# Tuning a nanobody against a Phenylobacterium cupin domain

The target is a cupin domain-containing protein from Phenylobacterium.

Target sequence: MAHLAVKNVSTLNLASLAQELSGAWGRSVLGDVGGVKLKLFRTDGQGLDPEVHEDWAEALLMVEGDLTLVLDGEDVRLSAGDLQLIPAGCVHAIRPGAKAAFLLFDPEP

Starting nanobody (numbered sequentially, not by an antibody scheme): QVQLVESGGGLVQAGGTLKLSCAASGSLFDFGTVAWYRQAPGKQRELVASIPGRGTLYYADSVKGRFTISKDNAENTLYLRMNSLKPEDTAVYYCKAQLRGSFNIDGYWGQGTQVTVSS

A model of the two together, with the target as the first chain:
């Protein structure tokens, strides 16, 4: 039986933290769980040009607002509470005009 | 500060070949991903091809088999060889050197080079 010391850890409120980020793609790395980085992002009108990761998938959890994610050319409208997987090899972008914050699960090596 | 300068664009007939170059003032090895994008009039910028710092190269379906991306770290130059050009390849082509990280808008863009493919 393994003995673990329980450490005090801060509880994070994602919406409150997101308000402290710049609307110009402000970001904060909140932690790392098993090699997956938890990154909080905020955008107030800027989109994201297309990108792709052939070798890993990502997940995007909407915290506040709405955005349109483009997955392999198809629009997907996301709102707070939605979780979207972005498979490896899937070209993805965000259309301009979003006022939103989201948590990215990023296993980038 | 890193600067990227594209060259090699121009007017070419359909079926022709062009080779684009992107000269960097700093080492391309220091970036996570180097890529070519293009933007046709009235359209959104699209990713054409990329070389990640580690892992598998990407090519857009519309250019697979016709375009080849490569880089020369000693010369700090990124290339795009474009064969069998079609009128739909007409666009301004941009090179980008991206810092590491997903959803990373940090990086450097070139000013673009025009490619025009006539029928």
């Amino acid at each position: 039986m393994a003995h673990l010391a329980v450490k005090n850890v801060s509880t994070l409120n994602l919406a409150s933290l997101a308000q402290e980020l710049s609307g110009a793609w402000g970001r904060s790395v909140l932690g790392d769980v098993g090699g997956v980085k938890l990154k909080l992002f905020r955008t107030d009108g800027q989109g994201l040009d297309p990108e792709v990761h052939e070798d890993w998938a990502e997940a995007l959890l909407m915290v506040e607002g709405d955005l349109t994610l483009v997955l392999d050319g198809e629009d997907v409208r996301l709102s707070a509470g939605d979780l979207q997987l972005i498979p490896a090899g899937c070209v993805h972008a965000i259309r301009p005009g979003a006022k939103a914050a989201f948590l990215l699960f990023d296993p980038e090596p | 500060q890193v600067q990227l300068v594209e060259s090699g664009g121009g007017l070419v007939q359909a079926g022709g070949t062009l080779k684009l170059s992107c000269a960097a003032s700093g080492s391309l090895f220091d970036f996570g991903t180097v890529a070519w994008y293009r933007q046709a009039p009235g359209k959104q910028r699209e990713l054409v091809a990329s070389i990640p710092g580690r892992g598998t190269l990407y090519y857009a379906d519309s250019v697979k088999g016709r375009f080849t991306i490569s880089k020369d770290n000693a010369e700090n130059t990124l290339y795009l060889r474009m064969n069998s050009l079609k009128p739909e390849d007409t666009a301004v082509y941009y090179c980008k050197a991206q810092l590491r990280g997903s959803f990373n808008i940090d990086g450097y863009w070139g000013q673009g080079t025009q490619v025009t493919v006539s029928s």

All structures and effects described here come from computational assessment of the interface, and none has been measured in an experiment.

## CDR2 and the tip of CDR3

Step 1 combines Y58M and N104R. The binder's Tyr58 rests against target Val52, Glu54 and Val91, while its Asn104 only grazes target Glu51. The variant ranks far lower than the starting design, and the model cannot place it reliably. Losing the flat aromatic ring could be responsible, as could crowding by a long arginine.

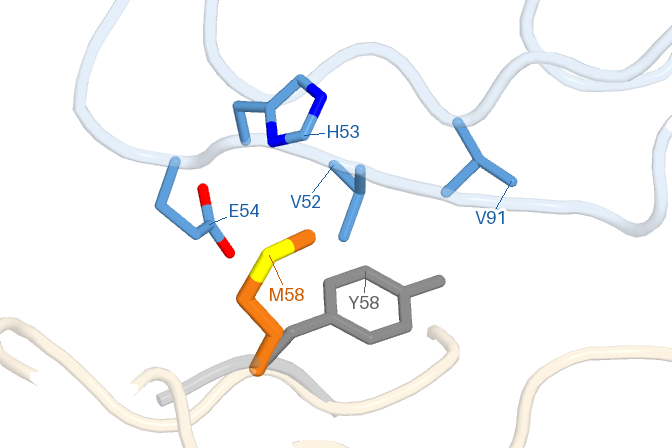
Y58M overlaid on the earlier pose near target Val52, Glu54 and Val91, with the old side chain gray, the new one orange and target residues blue. Dashes in these pictures mark polar contacts in a single prediction; some don't hold up in repeat predictions, and the text doesn't count them.

Step 2 returns to the starting design with G101Y and S102Y. In CDR3, Gly101 lies lightly against target Lys39 and Glu108. Ser102 hydrogen-bonds to target His53, Glu58 and Asp106, and through its backbone to Glu108. This pair is predicted to bind far more weakly. No dependable binding mode emerges, plausibly because two bulky rings cannot fit where two very small residues sat.

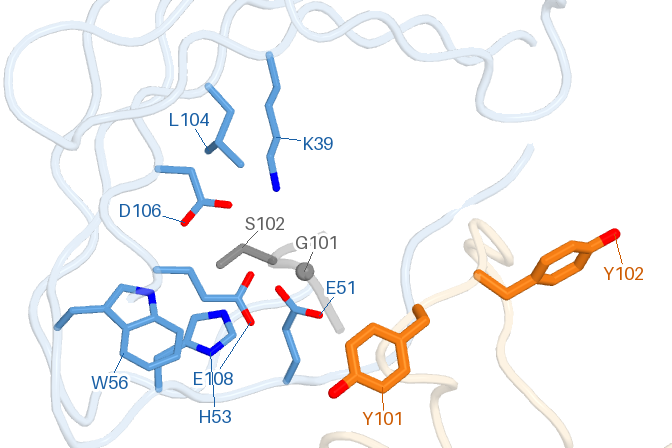
G101Y and S102Y overlaid on the earlier pose, near target Lys39, His53, Asp106 and Glu108.

Step 3 tries S102N and I105A, altering the same hydrogen-bonding serine and an isoleucine that leans on target Trp25. The result scores far below the starting design, and its position on the target is uncertain. Asparagine may be too large for the serine's spot, and alanine offers tryptophan little hydrophobic surface, but the two effects cannot be separated.

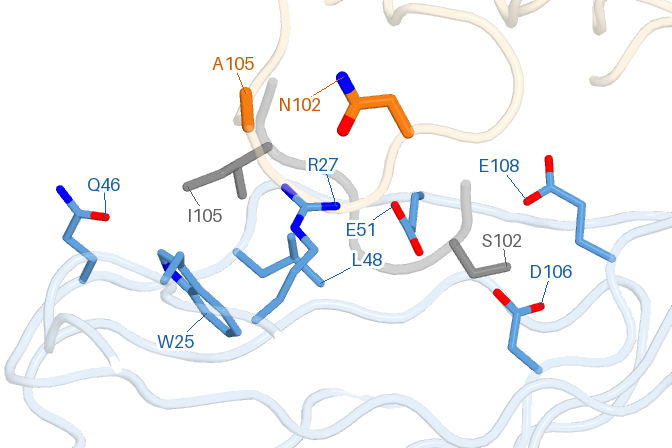
S102N and I105A overlaid on the earlier pose, with target Trp25, Glu51 and Asp106.

Step 4 makes P52I and N104S. The binder's Pro52, in CDR2, has no consistent contact, and its Asn104 just reaches target Glu51. This variant outperforms the starting design in silico and becomes the best design so far.

The pose shifts, with the new Ile52 settling against target Pro50, Glu51, Val52 and Val91, while Ser104 stays marginal. Framework Tyr37 and Leu47 move from target Pro50 and Glu51 to Asp49, and the binder's Arg54 replaces its Thr56 against target Glu54. A branched hydrocarbon covering a largely nonpolar patch is the likeliest source of the gain, though the serine may contribute.

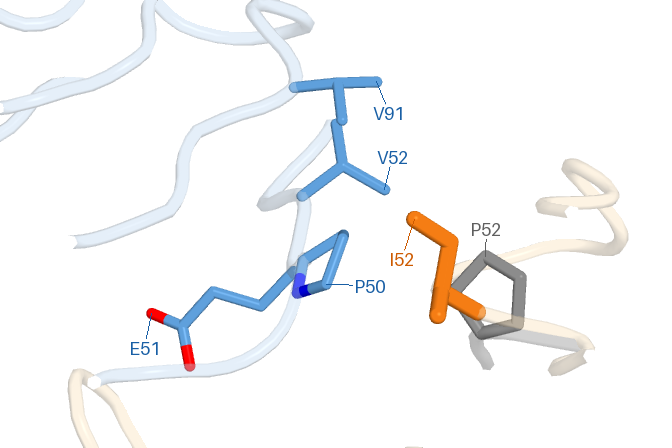
P52I beside target Pro50, Glu51, Val52 and Val91, with the old binder overlaid on the new pose.

## The cupin pocket and its rim

Step 5, built on the design carrying Ile52 and Ser104, introduces S102E and F103R. Ser102 now hydrogen-bonds to target Trp56, Glu58 and Asp106. The binder's Phe103 fills a pocket lined by target Trp25, Phe41, Leu48, Glu58, Leu60, Ile86, His92, Ile94, Phe102 and Leu104, and its backbone hydrogen-bonds to Trp25 and Glu51.

By the model, the variant is far less likely to bind. Arg103 forms salt bridges with target Glu51, Glu58 and Asp106 but gives up the hydrophobic lining, and Glu102 loses the serine's bonds. Charge pairing apparently cannot make up for these losses.

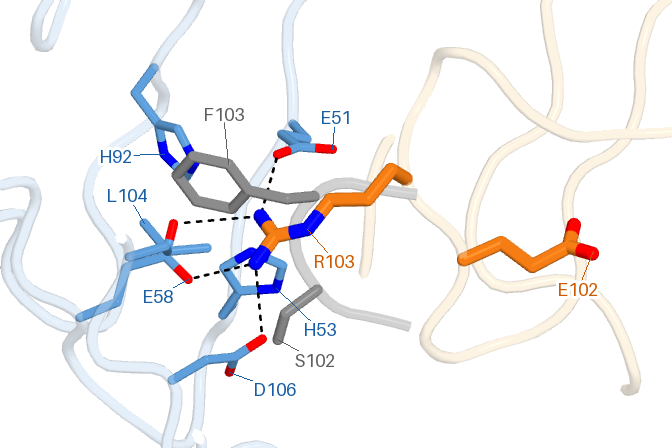
F103R and S102E among target Glu51, His53, Glu58 and Asp106, with the old binder overlaid on the new pose.

Step 6 applies I52V and G53P in CDR2. Ile52 covers target Pro50, Glu51, Val52 and Val91, and Gly53 brushes target Val52 and Glu54. The design ranks far lower than the best so far. The shorter valine no longer reaches Val91, and the binder's Arg54 loses its salt bridge to target Asp55. Proline restricts the backbone, so it may also distort the loop.

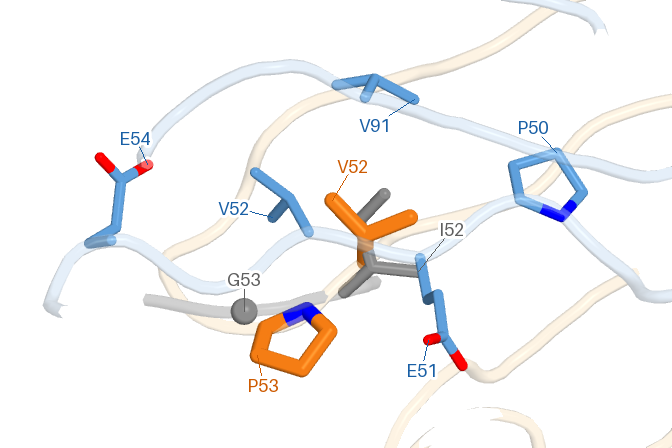
I52V and G53P next to target Pro50, Val52, Glu54 and Val91.

Step 7 is a single change, G101A, at a glycine that skims target Glu51, His53 and Glu108. Predicted binding is weaker. Alanine keeps those faint contacts, but the backbone hydrogen bond from the binder's Phe103 to target Trp25 disappears. Glycine can adopt backbone angles that other residues resist, and the loop may need that freedom to seat its tip.

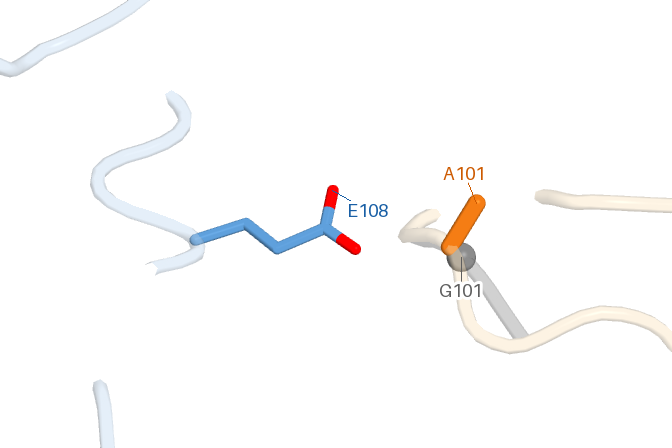
G101A near target Glu108.

Step 8 pairs F103W with I105S. Phe103 occupies the pocket, and Ile105 lies against target Trp25 and Gln46. The pair underperforms by a wide margin in silico. Tryptophan keeps most of the pocket contacts and hydrogen-bonds to target Glu58, while serine bonds to Gln46, but neither side chain lies against Trp25. Uncovering that residue or straining the pocket with a larger ring could outweigh the added hydrogen bonds.

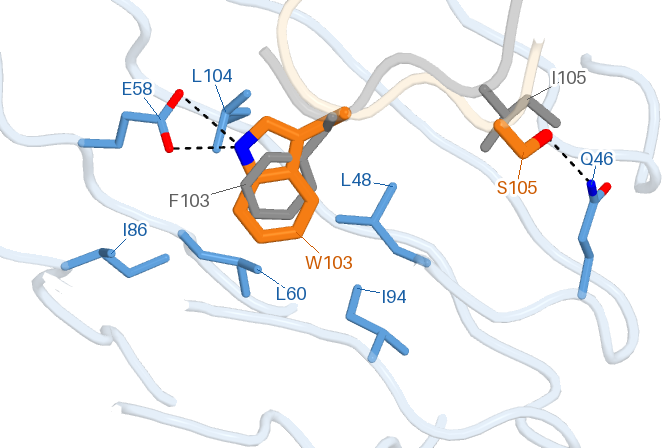
F103W and I105S with target Gln46, Leu48, Glu58, Leu60 and Ile94.

Step 9 changes only the pocket-filling phenylalanine, with F103V. This scores far below the best design so far, and the model finds no convincing placement. Valine is hydrophobic too, so greasiness alone seems insufficient: the side chain probably needs the size and shape to fill the cavity.

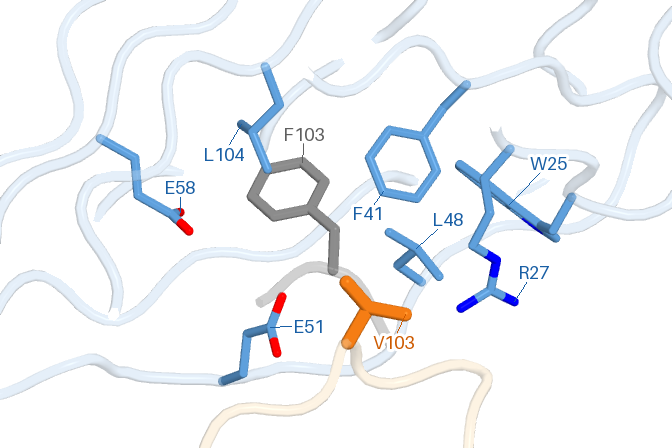
F103V with target Trp25, Phe41, Leu48 and Leu104.

Step 10 combines I52E and F103L, replacing the binder's isoleucine on the patch around target Val91 and its phenylalanine in the pocket. The variant is predicted to bind much more weakly. It docks differently, with Leu103 out of the pocket and against target Arg27 and Lys39. Glu52 moves to target His53 and Glu54, close to the like charge of Asp55. Both hydrophobic anchors are displaced, and either change could be the cause.

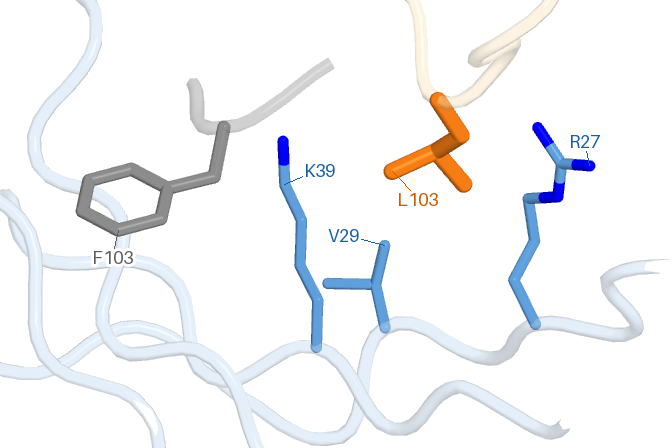
F103L near target Arg27, Val29 and Lys39, with the old binder overlaid on the new pose.

## CDR1, the pocket and the edge at target Trp25

Step 11 makes F29S in CDR1, where Phe29 has no regular contact with the target. The design ranks higher, and Ser29 is carried forward alongside Ile52 and Ser104. Serine makes no regular contact either, so the contacts do not explain the gain.

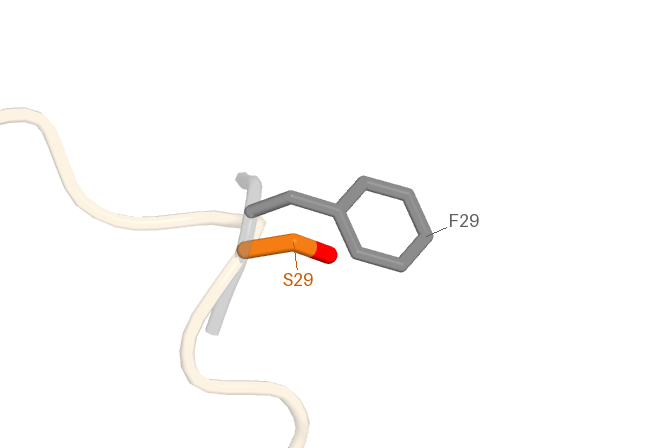
F29S, with no target residue close enough to be drawn.

Step 12 tests F103N alone, replacing the ring enclosed by target Phe41, Leu60, Ile94 and their neighbors. By the model, binding becomes far less likely. Asparagine makes only glancing contacts. The binder's Ser102 also loses its bonds to target His53 and Glu58, and its Ile52 leaves target Val91. A small polar group is a poor match for this cavity, and the wider losses suggest that the ring helps position the rest of the interface.

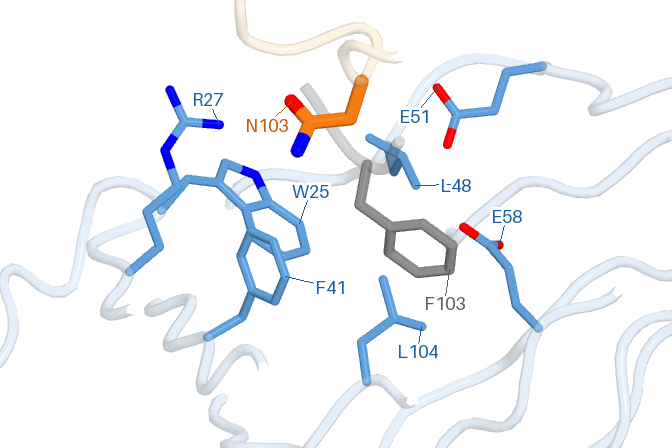
F103N with target Arg27, Phe41, Leu48 and Glu51.

Step 13 brings in R54N and I105M. The binder's Arg54 lies along target Glu54 and forms a salt bridge with Asp55, while its Ile105 touches target Trp25 and Gln46. The variant ranks far below the best design so far. Asn54 hydrogen-bonds to target Glu54 but cannot supply the salt bridge, and Met105 contacts target Leu48 instead of the isoleucine's partners. Losing a positive charge beside an acidic loop and losing cover on Trp25 are both plausible costs.

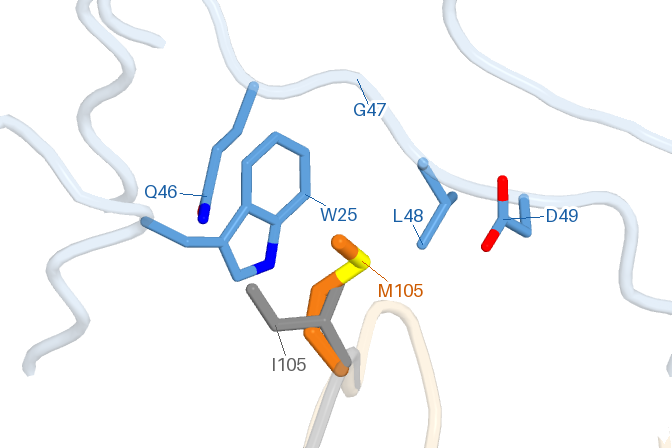
I105M near target Trp25, Gln46 and Leu48.

Step 14 makes F103E and D106W. Phe103 sits in the pocket, and the binder's Asp106 has no persistent partner in this design. Computed binding is far weaker, with no trustworthy docking arrangement. Burying a carboxylate among hydrocarbons and beside target Glu58 should be costly, though the tryptophan may add problems of its own.

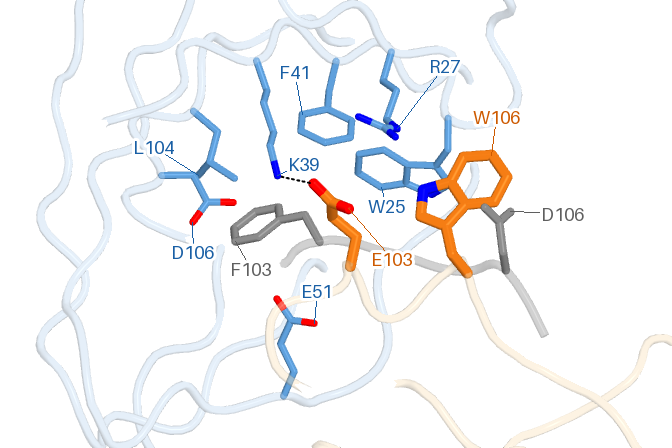
F103E and D106W with target Trp25, Arg27, Phe41 and Glu51.

Step 15 combines L99P and I105R in CDR3. Leu99 makes no lasting contact, and Ile105 rests on target Trp25 and Gln46. The pair scores above the best design so far, and both changes are kept.

Arg105 preserves the isoleucine's contacts and adds a hydrogen bond to the backbone of target Gly47, although the binder's Ser102 loses its bond to target Asp106. Arginine's long stem can lie against a ring while its tip reaches a carbonyl, which may be why it suits this edge. Pro99 has no steady partner but might stiffen the loop, so neither change gets sole credit.

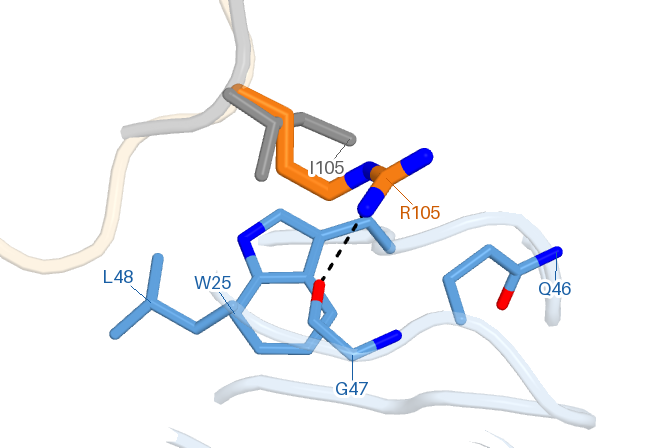
I105R alongside target Trp25, Gln46, Gly47 and Leu48.

## The acidic pocket mouth and the CDR2 patch

Step 16 applies S102N and F103E to the design carrying Pro99 and Arg105. Ser102 hydrogen-bonds to target His53 and Glu58, and Phe103 is buried in the pocket. This variant underperforms heavily in silico. Asn102 keeps only the backbone bond to target Glu108, and Glu103 ends up near target Glu51, Glu58, Asp106 and Glu108. Repulsion from that acidic cluster probably compounds the loss of the ring.

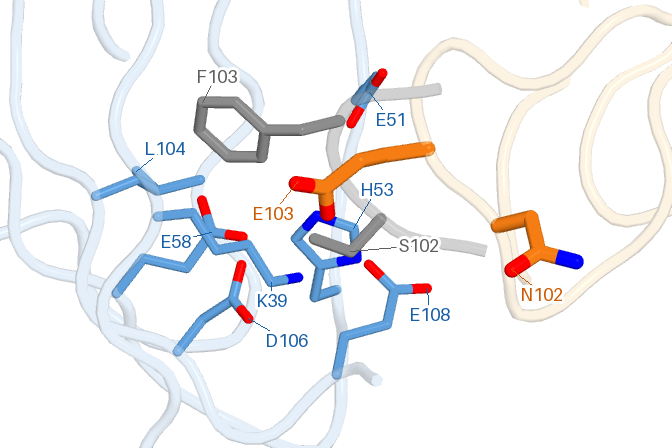
F103E and S102N among target Glu51, Glu58, Asp106 and Glu108, with the old binder overlaid on the new pose.

Step 17 tries Y58V and S102A. The binder's Tyr58 now touches only target Pro50, and its Ser102 bonds to target His53, Glu58 and Glu108. The variant ranks about level with the best design so far, which stays unchanged.

Val58 keeps the Pro50 contact, while Ala102 sits loosely in the pocket mouth without the hydrogen bonds. Unless the changes offset each other, smallness seems to matter more than the hydroxyl at binder position 102. That would fit the poor showing of the variants with tyrosine, asparagine or glutamate there, though each had a second change.

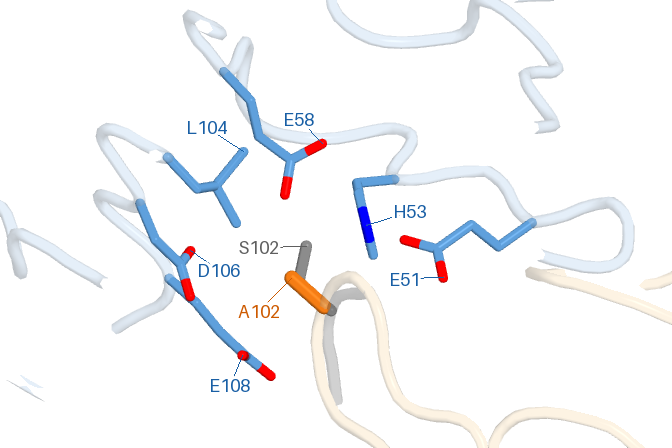
S102A near target Glu51, His53, Glu58 and Asp106.

Step 18 makes I52F and D106S. The binder's Ile52 spans target Pro50, Glu51, Val52 and Val91, and in this design its Asp106 forms a salt bridge with target Arg27. The pair is predicted to bind more weakly. Phe52 misses Val91 and Ser106 loses the salt bridge, despite new hydrogen bonds from binder Thr56 to target Glu54 and from binder Ser102 to target Asp106. Isoleucine's shape may suit the patch better than a flat ring, but the lost charge pair could also account for the drop.

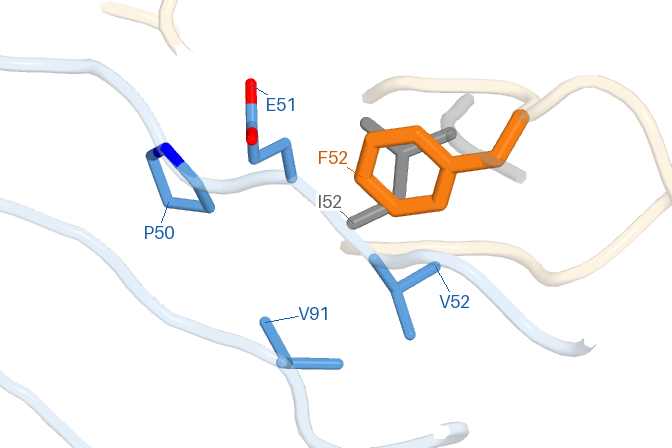
I52F against target Pro50, Glu51, Val52 and Val91.

Step 19 combines G101N and F103M. Gly101 lightly contacts target Glu51, His53 and Glu108, and Phe103 fills the pocket. The design scores below the best so far. Asn101 remains peripheral. Met103 keeps the backbone bonds and touches target Phe41, Leu48 and Leu104, but misses much of the lining, including Leu60, Ile86 and Ile94. Partial filling may explain why the drop is milder than with other replacements of the ring, and losing the glycine may contribute to the drop as well.

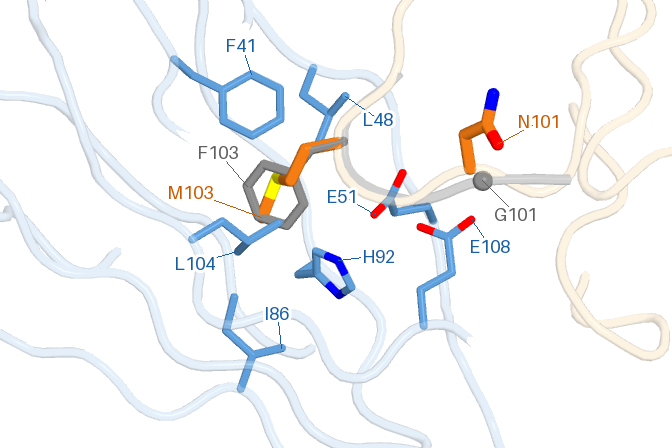
F103M and G101N with target Phe41, Leu48, Glu51 and Leu104.

## The interface as a whole

The best design overall comes from step 15 and carries F29S, P52I, L99P, N104S and I105R. It ranks far higher than the starting nanobody, and its interface is modelled with confidence.

Final sequence: QVQLVESGGGLVQAGGTLKLSCAASGSLSDFGTVAWYRQAPGKQRELVASIIGRGTLYYADSVKGRFTISKDNAENTLYLRMNSLKPEDTAVYYCKAQPRGSFSRDGYWGQGTQVTVSS

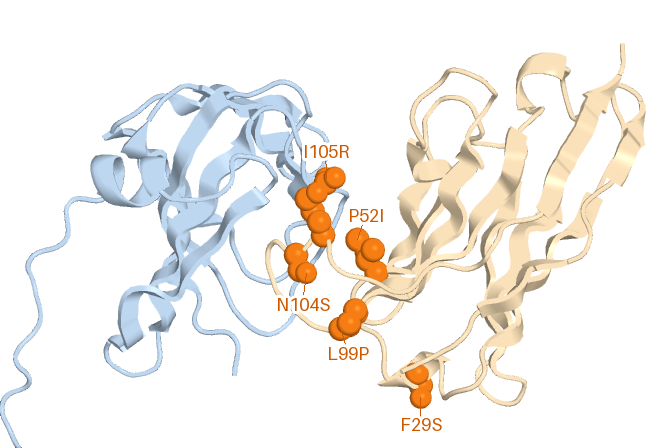
The whole final complex, with the target pale blue, the binder pale orange and the side chains that differ from the start as orange spheres.

Above all, the predictions favor phenylalanine at binder position 103, filling the target's hydrophobic pocket while its backbone bonds to target Trp25 and Glu51. Just before it, they favor glycine at 101 and a small residue at 102, either serine or possibly alanine. After it, Arg105 covers target Trp25 and Gln46 and reaches the Gly47 backbone, and the binder's Asp106 pairs with target Arg27.

In CDR2, the predictions favor isoleucine at 52, reaching from target Pro50 to Val91, and a positive Arg54 beside target Glu54 and Asp55. Framework Tyr37 and Leu47 support the interface at target Asp49 and Pro50, while binder position 58 appears to tolerate valine in this pose. Ser29, Pro99 and Ser104 belong to the preferred design without a clear contact role.

The computed results argue against small, polar or charged replacements at binder position 103, and no other hydrophobic residue tried there matches phenylalanine either. They also discourage bulk at 101 and 102, negative charge facing the target's acidic clusters, and trading nonpolar contact for extra hydrogen bonds or salt bridges.